Q: A histidine on one helix of an ArsR family transcriptional regulator from Streptomyces sits amid the site that this antibody Fv is designed to cover.

The target sequence is: MAGPTPPGSQPPSGRQPGRRALSALLGPTRAAVLLIVAHQPDSTTNELAEGIGVSAATISHHTAVLRSSGLITTRRSGGSVHHSLAVPGEVLLSGGGGAEPCT

The starting Fv is: VH: QVQLVQSGAEVKKPGSSVKVSCKASGYTFTEYAISWVRQAPGQGLEWMGRIFPFIDKANYAQKFQGRVTITADKSTSTAYMELSSLRSEDTAVYYCARLAFRGPRKTGFDYWGQGTTVTVSS VL: QSVLTQPPSASGTPGQRVTISCSGSSSNIGRAGINWYQQLPGTAPKLLIYDNNPERRGVPDRFSGSKSGTSASLAISGLQSEDEADYYCAARDSSSVAWVFGGGIKLTVL

Here is the predicted structure of the unmutated complex.
Amino acid sequence: MAGPTPPGSQPPSGRQPGRRALSALLGPTRAAVLLIVAHQPDSTTNELAEGIGVSAATISHHTAVLRSSGLITTRRSGGSVHHSLAVPGEVLLSGGGGAEPCT
Amino acid sequence: QVQLVQSGAEVKKPGSSVKVSCKASGYTFTEYAISWVRQAPGQGLEWMGRIFPFIDKANYAQKFQGRVTITADKSTSTAYMELSSLRSEDTAVYYCARLAFRGPRKTGFDYWGQGTTVTVSS
Amino acid sequence: QSVLTQPPSASGTPGQRVTISCSGSSSNIGRAGINWYQQLPGTAPKLLIYDNNPERRGVPDRFSGSKSGTSASLAISGLQSEDEADYYCAARDSSSVAWVFGGGIKLTVL
């Protein structure tokens, strides 16, 4: 005995074509690193590791790839490595909303 | 239009907990972090913590570590902040705020909830 | 210092230019962008400025920001009575791994 699903079921809101494509292109962890760097400029490797819940070594691997791809920049200050979004990274993320281009 | 709508005012006794909700609409909830910021009467703004719903991970200011829990429900686009072991000093207006970016080095809290007054008194 | 310092108050008369300051350190203003927020009595804060660029939605052109080293300023030209509010600077701080706000400055329009 089974009744039909009640009317009113809807697809989950909050899905984003750019976000899913970003995860498929980069992998979920690397996409998360890029998004957090975008929202928290000048993040350290340890801040990213804490925010995502992976090891600092894992973060260092992902940030190395993002940096060599031109999506983030990295600076060293006082023994800490700091990561920020580069303009190509901003362009990649712009389809995800909220970003404004620089004038 | 982006909106953050918070739950109503609460009156609590010392030692209890409060859970404040923040329902987001008008944007894709998982794209932006949500922070909680409080303001005691006559005082300044104090950042408590943040959640990034995409990865469902929260981080807290050291002052609140161990007493605050920030969560998000992606299916309802709602963030929550729960503060435990309440004291009279926790009497404040509690805001949720969306963190957005506009380019390199351009981030900020572009939309705020209306605030939830929590009063802790015996 | 991980805390942003603002004077407690400022005042001006309609039509004047007023400058509001914020001092920080290399762990915040010196490495990260600075925000400016306006808080009218009984309301939530409103973002005015990313560094020296205004938030485009609903922020008059008379508001501008500047930053030098570890200090930042918000300038309000053509001061109006509706500008009477509390103003906060804010930035990420690497030493505390948190967002930090200045103590706020009450601007009175005489």

How should I read the comparisons?

A: All structures and effects on binding here come from a prediction model, not from laboratory measurement. H: and L: mark the binder's heavy and light chains, each numbered sequentially. Unprefixed residues, such as that histidine, His39, belong to the target. Each round makes a change to the parent, the best design so far.

Q: The first round is L:Arg31→Lys, in CDR-L1. What happens?

A: It ranks lower than the parent. The arginine hydrogen-bonds to His82, despite lying near the like charge of Arg75. With lysine the Fv cannot be placed reliably, which suggests that positive charge alone does not replace arginine's reach and hydrogen bonding.

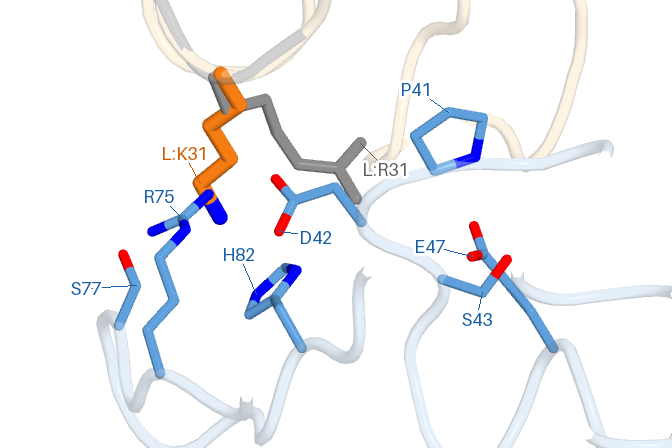
L:Arg31→Lys laid onto the parent's pose, with the old side chain gray, the new one orange, and target residues including Asp42, Arg75 and His82 blue. Here and below, any dashes link polar atoms that lie close in one sampled model; the description keeps to bonds found in a majority of the models.

Q: And the same swap in CDR-H3, H:Arg102→Lys?

A: That is predicted to be tolerated, with no gain, so the parent stays. The arginine only grazes Glu90 and Glu100, while the lysine rests against Thr103. Elsewhere, H:Ile55 meets Ala32 and L:Arg31 pairs with Glu47, without moving the ranking.

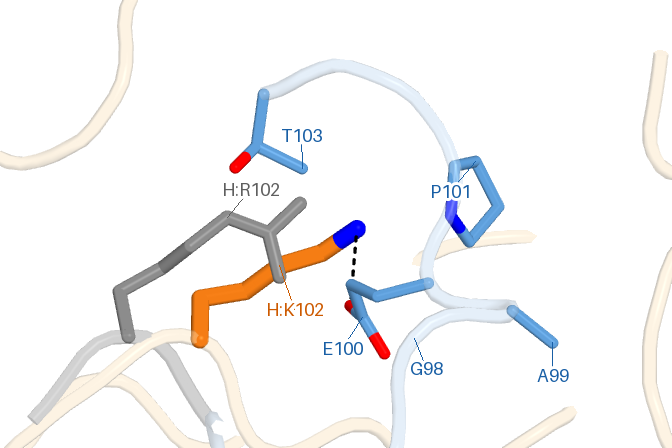
H:Arg102→Lys beside target Glu100, Pro101 and Thr103.

Q: What does H:Arg50→Ile do in CDR-H2?

A: Computed binding goes down. The arginine donates a hydrogen bond to Gln40, which a short hydrocarbon side chain cannot do. That loss may be why the variant has no dependable docking position.

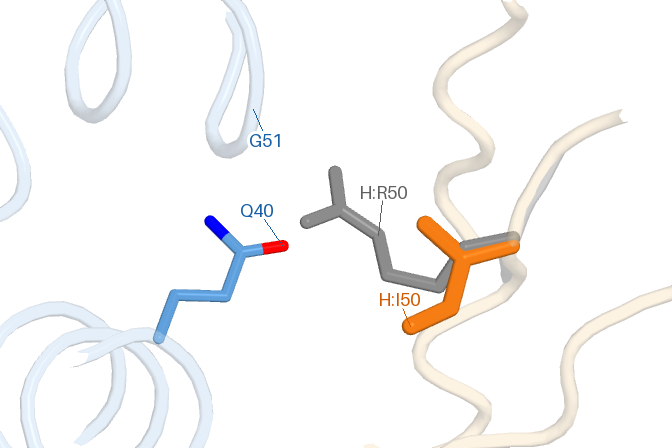
H:Arg50→Ile laid onto the parent's pose, with target Gln40 and Gly51.

Q: How about H:Leu99→Asn, in CDR-H3?

A: It ranks level with the parent and is not kept. Both residues lie against His39, and the asparagine adds a backbone hydrogen bond to it. H:Phe52 also reaches His39, but H:Arg105 comes close to the positive Arg75, so gains and costs may cancel.

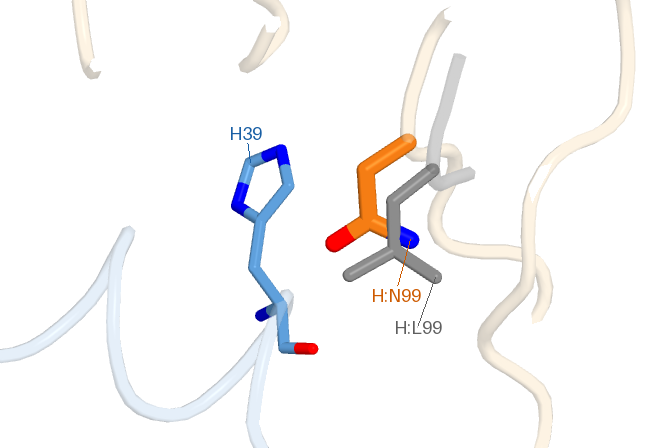
H:Leu99→Asn next to target His39.

Q: What comes of H:Lys57→Arg, in CDR-H2?

A: Computed binding goes up, and this variant becomes the parent. The lysine simply leans on Gly51. The arginine hydrogen-bonds to the backbone of Glu50 and lies against Ile52, and H:Asn59 gains a bond to the same backbone. A target helix ends here, and its exposed carbonyls probably suit arginine's broad guanidinium group.

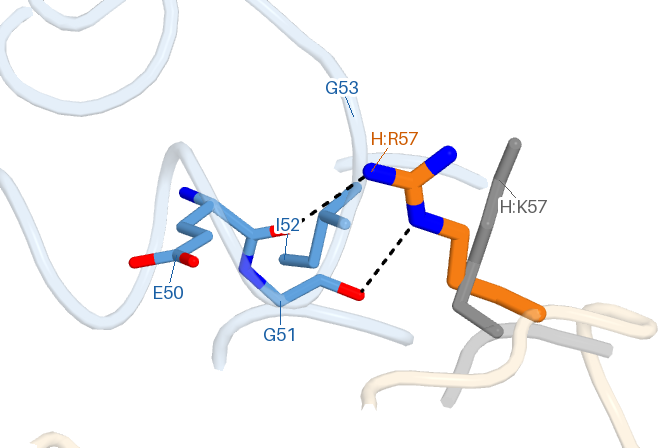
H:Lys57→Arg with target Glu50, Gly51, Ile52 and Gly53.

Q: How does L:Arg31→Lys fare on this new parent?

A: Again it is predicted to be damaging. Here the arginine forms a salt bridge with Asp42 and hydrogen-bonds to both the Asp42 backbone and His82. Lysine's single amino group may be unable to span these partners, and the modelled complex becomes uncertain.

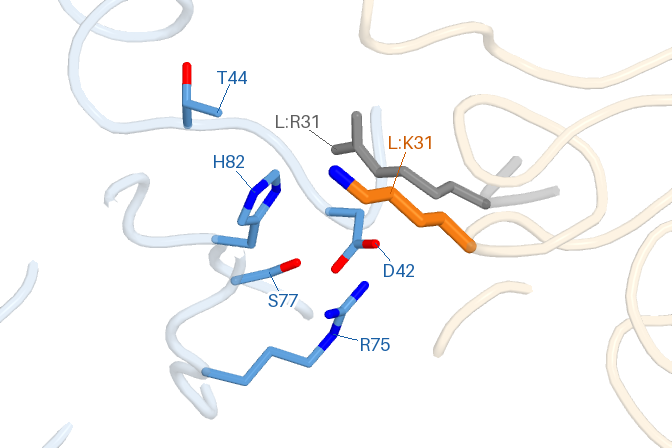
L:Arg31→Lys near target Asp42, Arg75 and His82.

Q: Back in CDR-H2, what about H:Phe52→Val?

A: It ranks far lower. The phenylalanine ring sits against Ile36, on the helix that carries His39. Valine is also hydrophobic but probably too short to fill that space, and no trustworthy arrangement of the complex emerges.

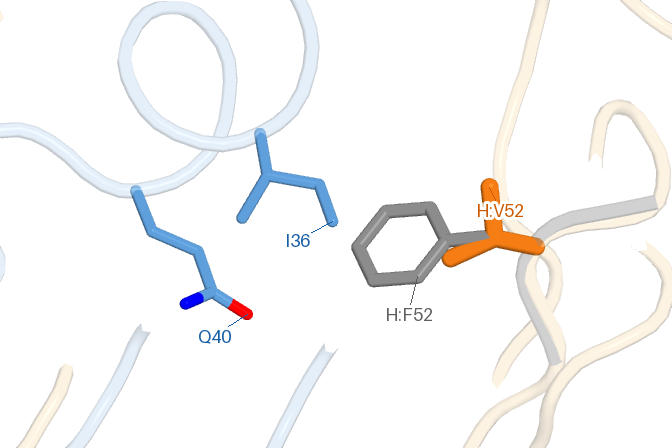
H:Phe52→Val laid onto the parent's pose, with target Ile36 and Gln40.

Q: What is the effect of L:Ser96→Gly, in CDR-L3?

A: The change is predicted to be advantageous and is carried forward. The serine has no consistent partner, and the glycine only brushes Gln40, Ser43 and Glu47, but the Fv shifts on the target. H:Arg50 gains a hydrogen bond to the Gly51 backbone, H:Phe52 reaches Leu35, and H:Phe54 reaches Ala31. In exchange, H:Arg102 loses a salt bridge with Glu100, and L:Arg31 loses its bonds to Asp42 and His82. Glycine's small size or flexibility may let CDR-H2 seat more closely.

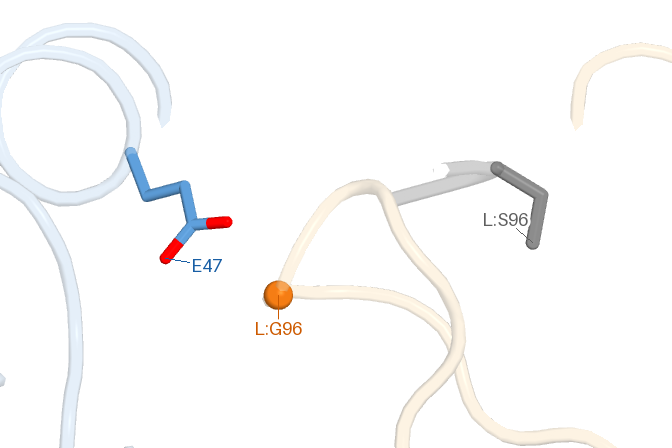
L:Ser96→Gly near target Glu47, with the old binder laid onto the new pose.

Q: And H:Arg105→Lys, in CDR-H3?

A: Computed binding holds about steady, so the parent is unchanged. The arginine forms a salt bridge with Asp42, whereas the lysine makes no lasting contact. That bridge apparently adds little overall.

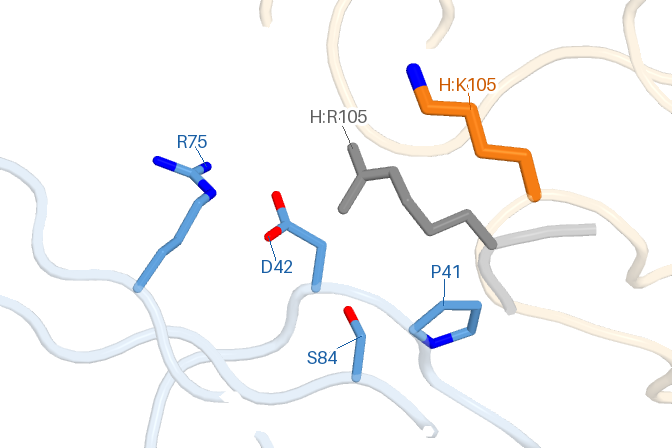
H:Arg105→Lys with target Pro41, Asp42, Arg75 and Ser84.

Q: Where does H:Phe54→Val, in CDR-H2, rank?

A: Lower than the parent. The ring covers a patch formed by Arg19, Ala31, Ala32 and Leu35, while valine scarcely reaches Ala32. The hydrogen bond from L:Arg92 to Ser43 also disappears. Alanines offer little side chain of their own, so the binder probably has to supply the bulk.

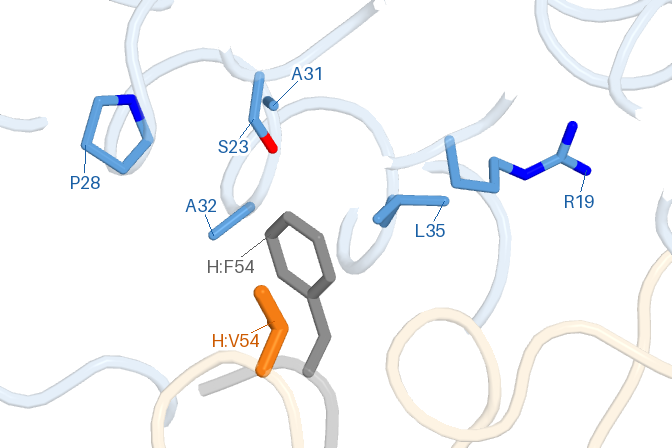
H:Phe54→Val among target Arg19, Ala31, Ala32 and Leu35.

Q: What follows from H:Arg57→Trp?

A: Computed binding goes down sharply. In this parent the arginine engages Glu50 through both a salt bridge and a bond to its backbone, and lies along Ile52 and Gly53. Tryptophan leaves the Fv without a reliable placement. Taken with the lysine result, this suggests that the site prefers a flexible, charged guanidinium over either charge or bulk alone.

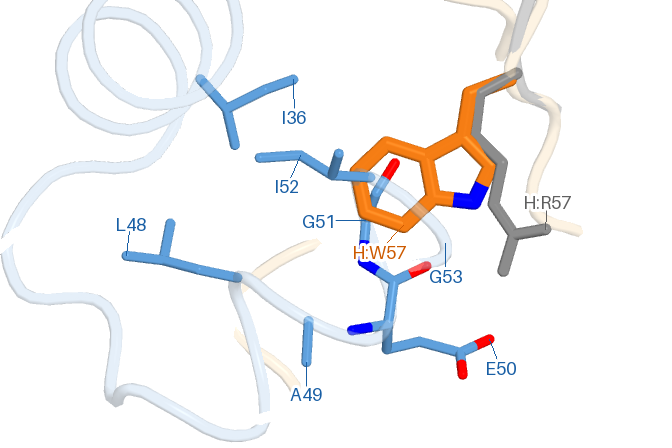
H:Arg57→Trp laid onto the parent's pose, with target Glu50, Ile52 and Gly53.

Q: In CDR-L3, how does L:Arg92→Tyr turn out?

A: It is predicted to be severely damaging. The arginine stretches over Gln40 and Pro41, hydrogen-bonding to the Pro41 backbone and to Ser43. A rigid ring with one hydroxyl presumably cannot follow that turn in the same way, though the variant's structure is too uncertain to show its contacts.

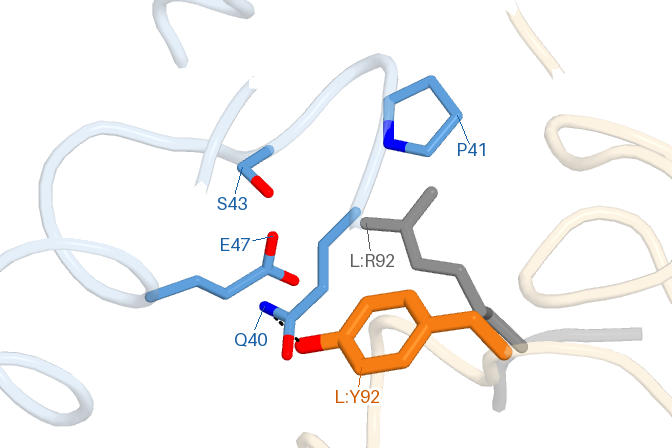
L:Arg92→Tyr with target Gln40, Pro41, Ser43 and Glu47.

Q: What about L:Arg57→Met, in CDR-L2?

A: The ranking hardly moves, and the parent stays. The arginine skims Glu100, Pro101 and Thr103 in the target's tail, and methionine finds no regular partner. There seems to be little here to lose.

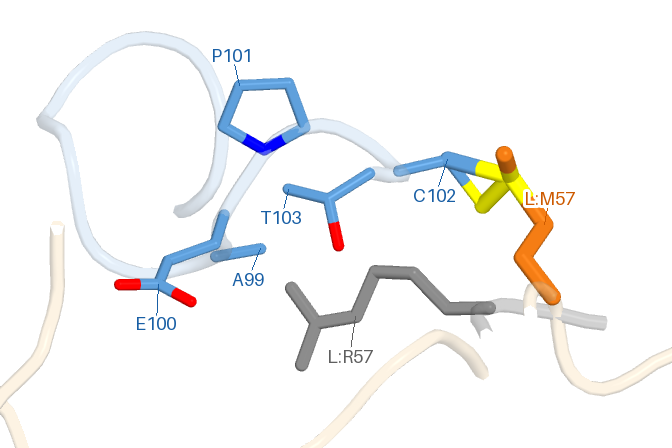
L:Arg57→Met by target Glu100, Pro101 and Thr103.

Q: What does L:Gly96→Arg do?

A: It ranks lower, so glycine remains. The arginine makes no stable contact, and the Fv shifts again. L:Arg31 recovers His82, and L:Arg92 gains a salt bridge with Glu47 but loses its packing against Pro41. H:Arg50 also loses the Gly51 backbone, and H:Phe52 loses Leu35. This partly undoes what came with glycine, supporting the idea that the position influences how the whole Fv sits.

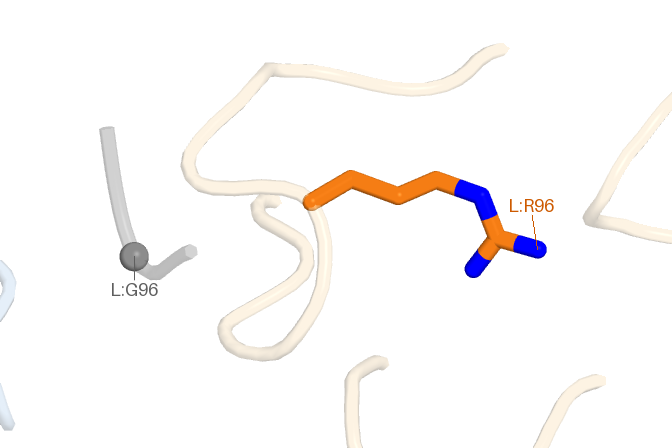
L:Gly96→Arg, with the old binder laid onto the new pose.

Q: And H:Glu31→Ile, in CDR-H1?

A: This variant ranks higher and becomes the parent. The glutamate forms a salt bridge with Arg19, touches the target's Gly96 and hydrogen-bonds to the Gly97 backbone. Isoleucine instead nestles against Gln16 and Leu35. H:Tyr32 now packs against Gln16 and hydrogen-bonds to it, and the H:Phe54 backbone bonds to Arg19. Extending the hydrophobic cover on Leu35, while Arg19 still has a polar partner, seems to outweigh the lost bridge.

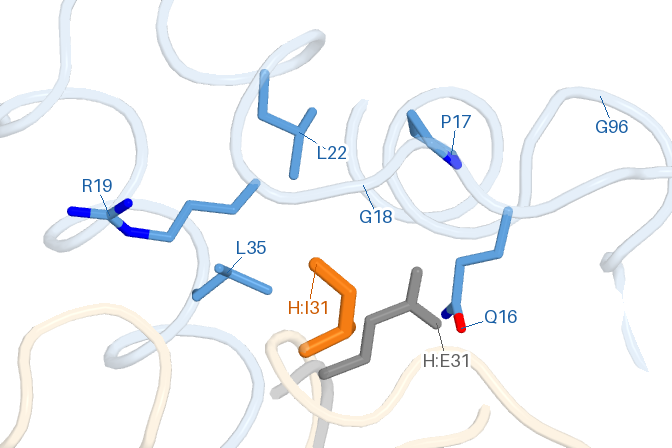
H:Glu31→Ile with target Gln16, Arg19, Leu35 and Gly96.

Q: Which design is best overall?

A: The one carrying H:Glu31→Ile/H:Lys57→Arg/L:Ser96→Gly, whose computed binding is far above that of the starting Fv.

Its sequence is: VH: QVQLVQSGAEVKKPGSSVKVSCKASGYTFTIYAISWVRQAPGQGLEWMGRIFPFIDRANYAQKFQGRVTITADKSTSTAYMELSSLRSEDTAVYYCARLAFRGPRKTGFDYWGQGTTVTVSS VL: QSVLTQPPSASGTPGQRVTISCSGSSSNIGRAGINWYQQLPGTAPKLLIYDNNPERRGVPDRFSGSKSGTSASLAISGLQSEDEADYYCAARDSSGVAWVFGGGIKLTVL

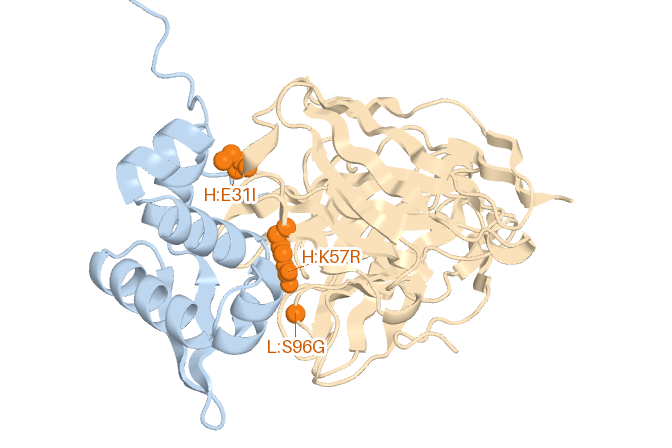
The whole final complex, with the target pale blue, the binder pale orange and the side chains that differ from the start as orange spheres.

Q: So what does this target want from a binder?

A: The predictions favor hydrophobic cover along the helix from Ala31 to His39, with aromatic rings at H:Phe52 and H:Phe54 and an aliphatic side chain at H:Ile31. Beside that patch, they favor arginines that can bond to side chains and exposed backbone: H:Arg50 at Gln40 and Gly51, H:Arg57 at Glu50, and L:Arg92 at Pro41 and Ser43. L:Arg31 outranks lysine in both parents compared, although its partner in the final design is a different one, Glu47. L:Gly96 is preferred to serine or arginine, apparently for the seating it allows.

There is more latitude at H:Leu99, H:Arg102, H:Arg105 and L:Arg57, where the changes tried are predicted to be tolerated, so a modelled salt bridge is not always worth protecting. What the predictions disfavor is shrinking the CDR-H2 rings, replacing the central arginines with aliphatic or aromatic residues, and putting a side chain back on L:Gly96.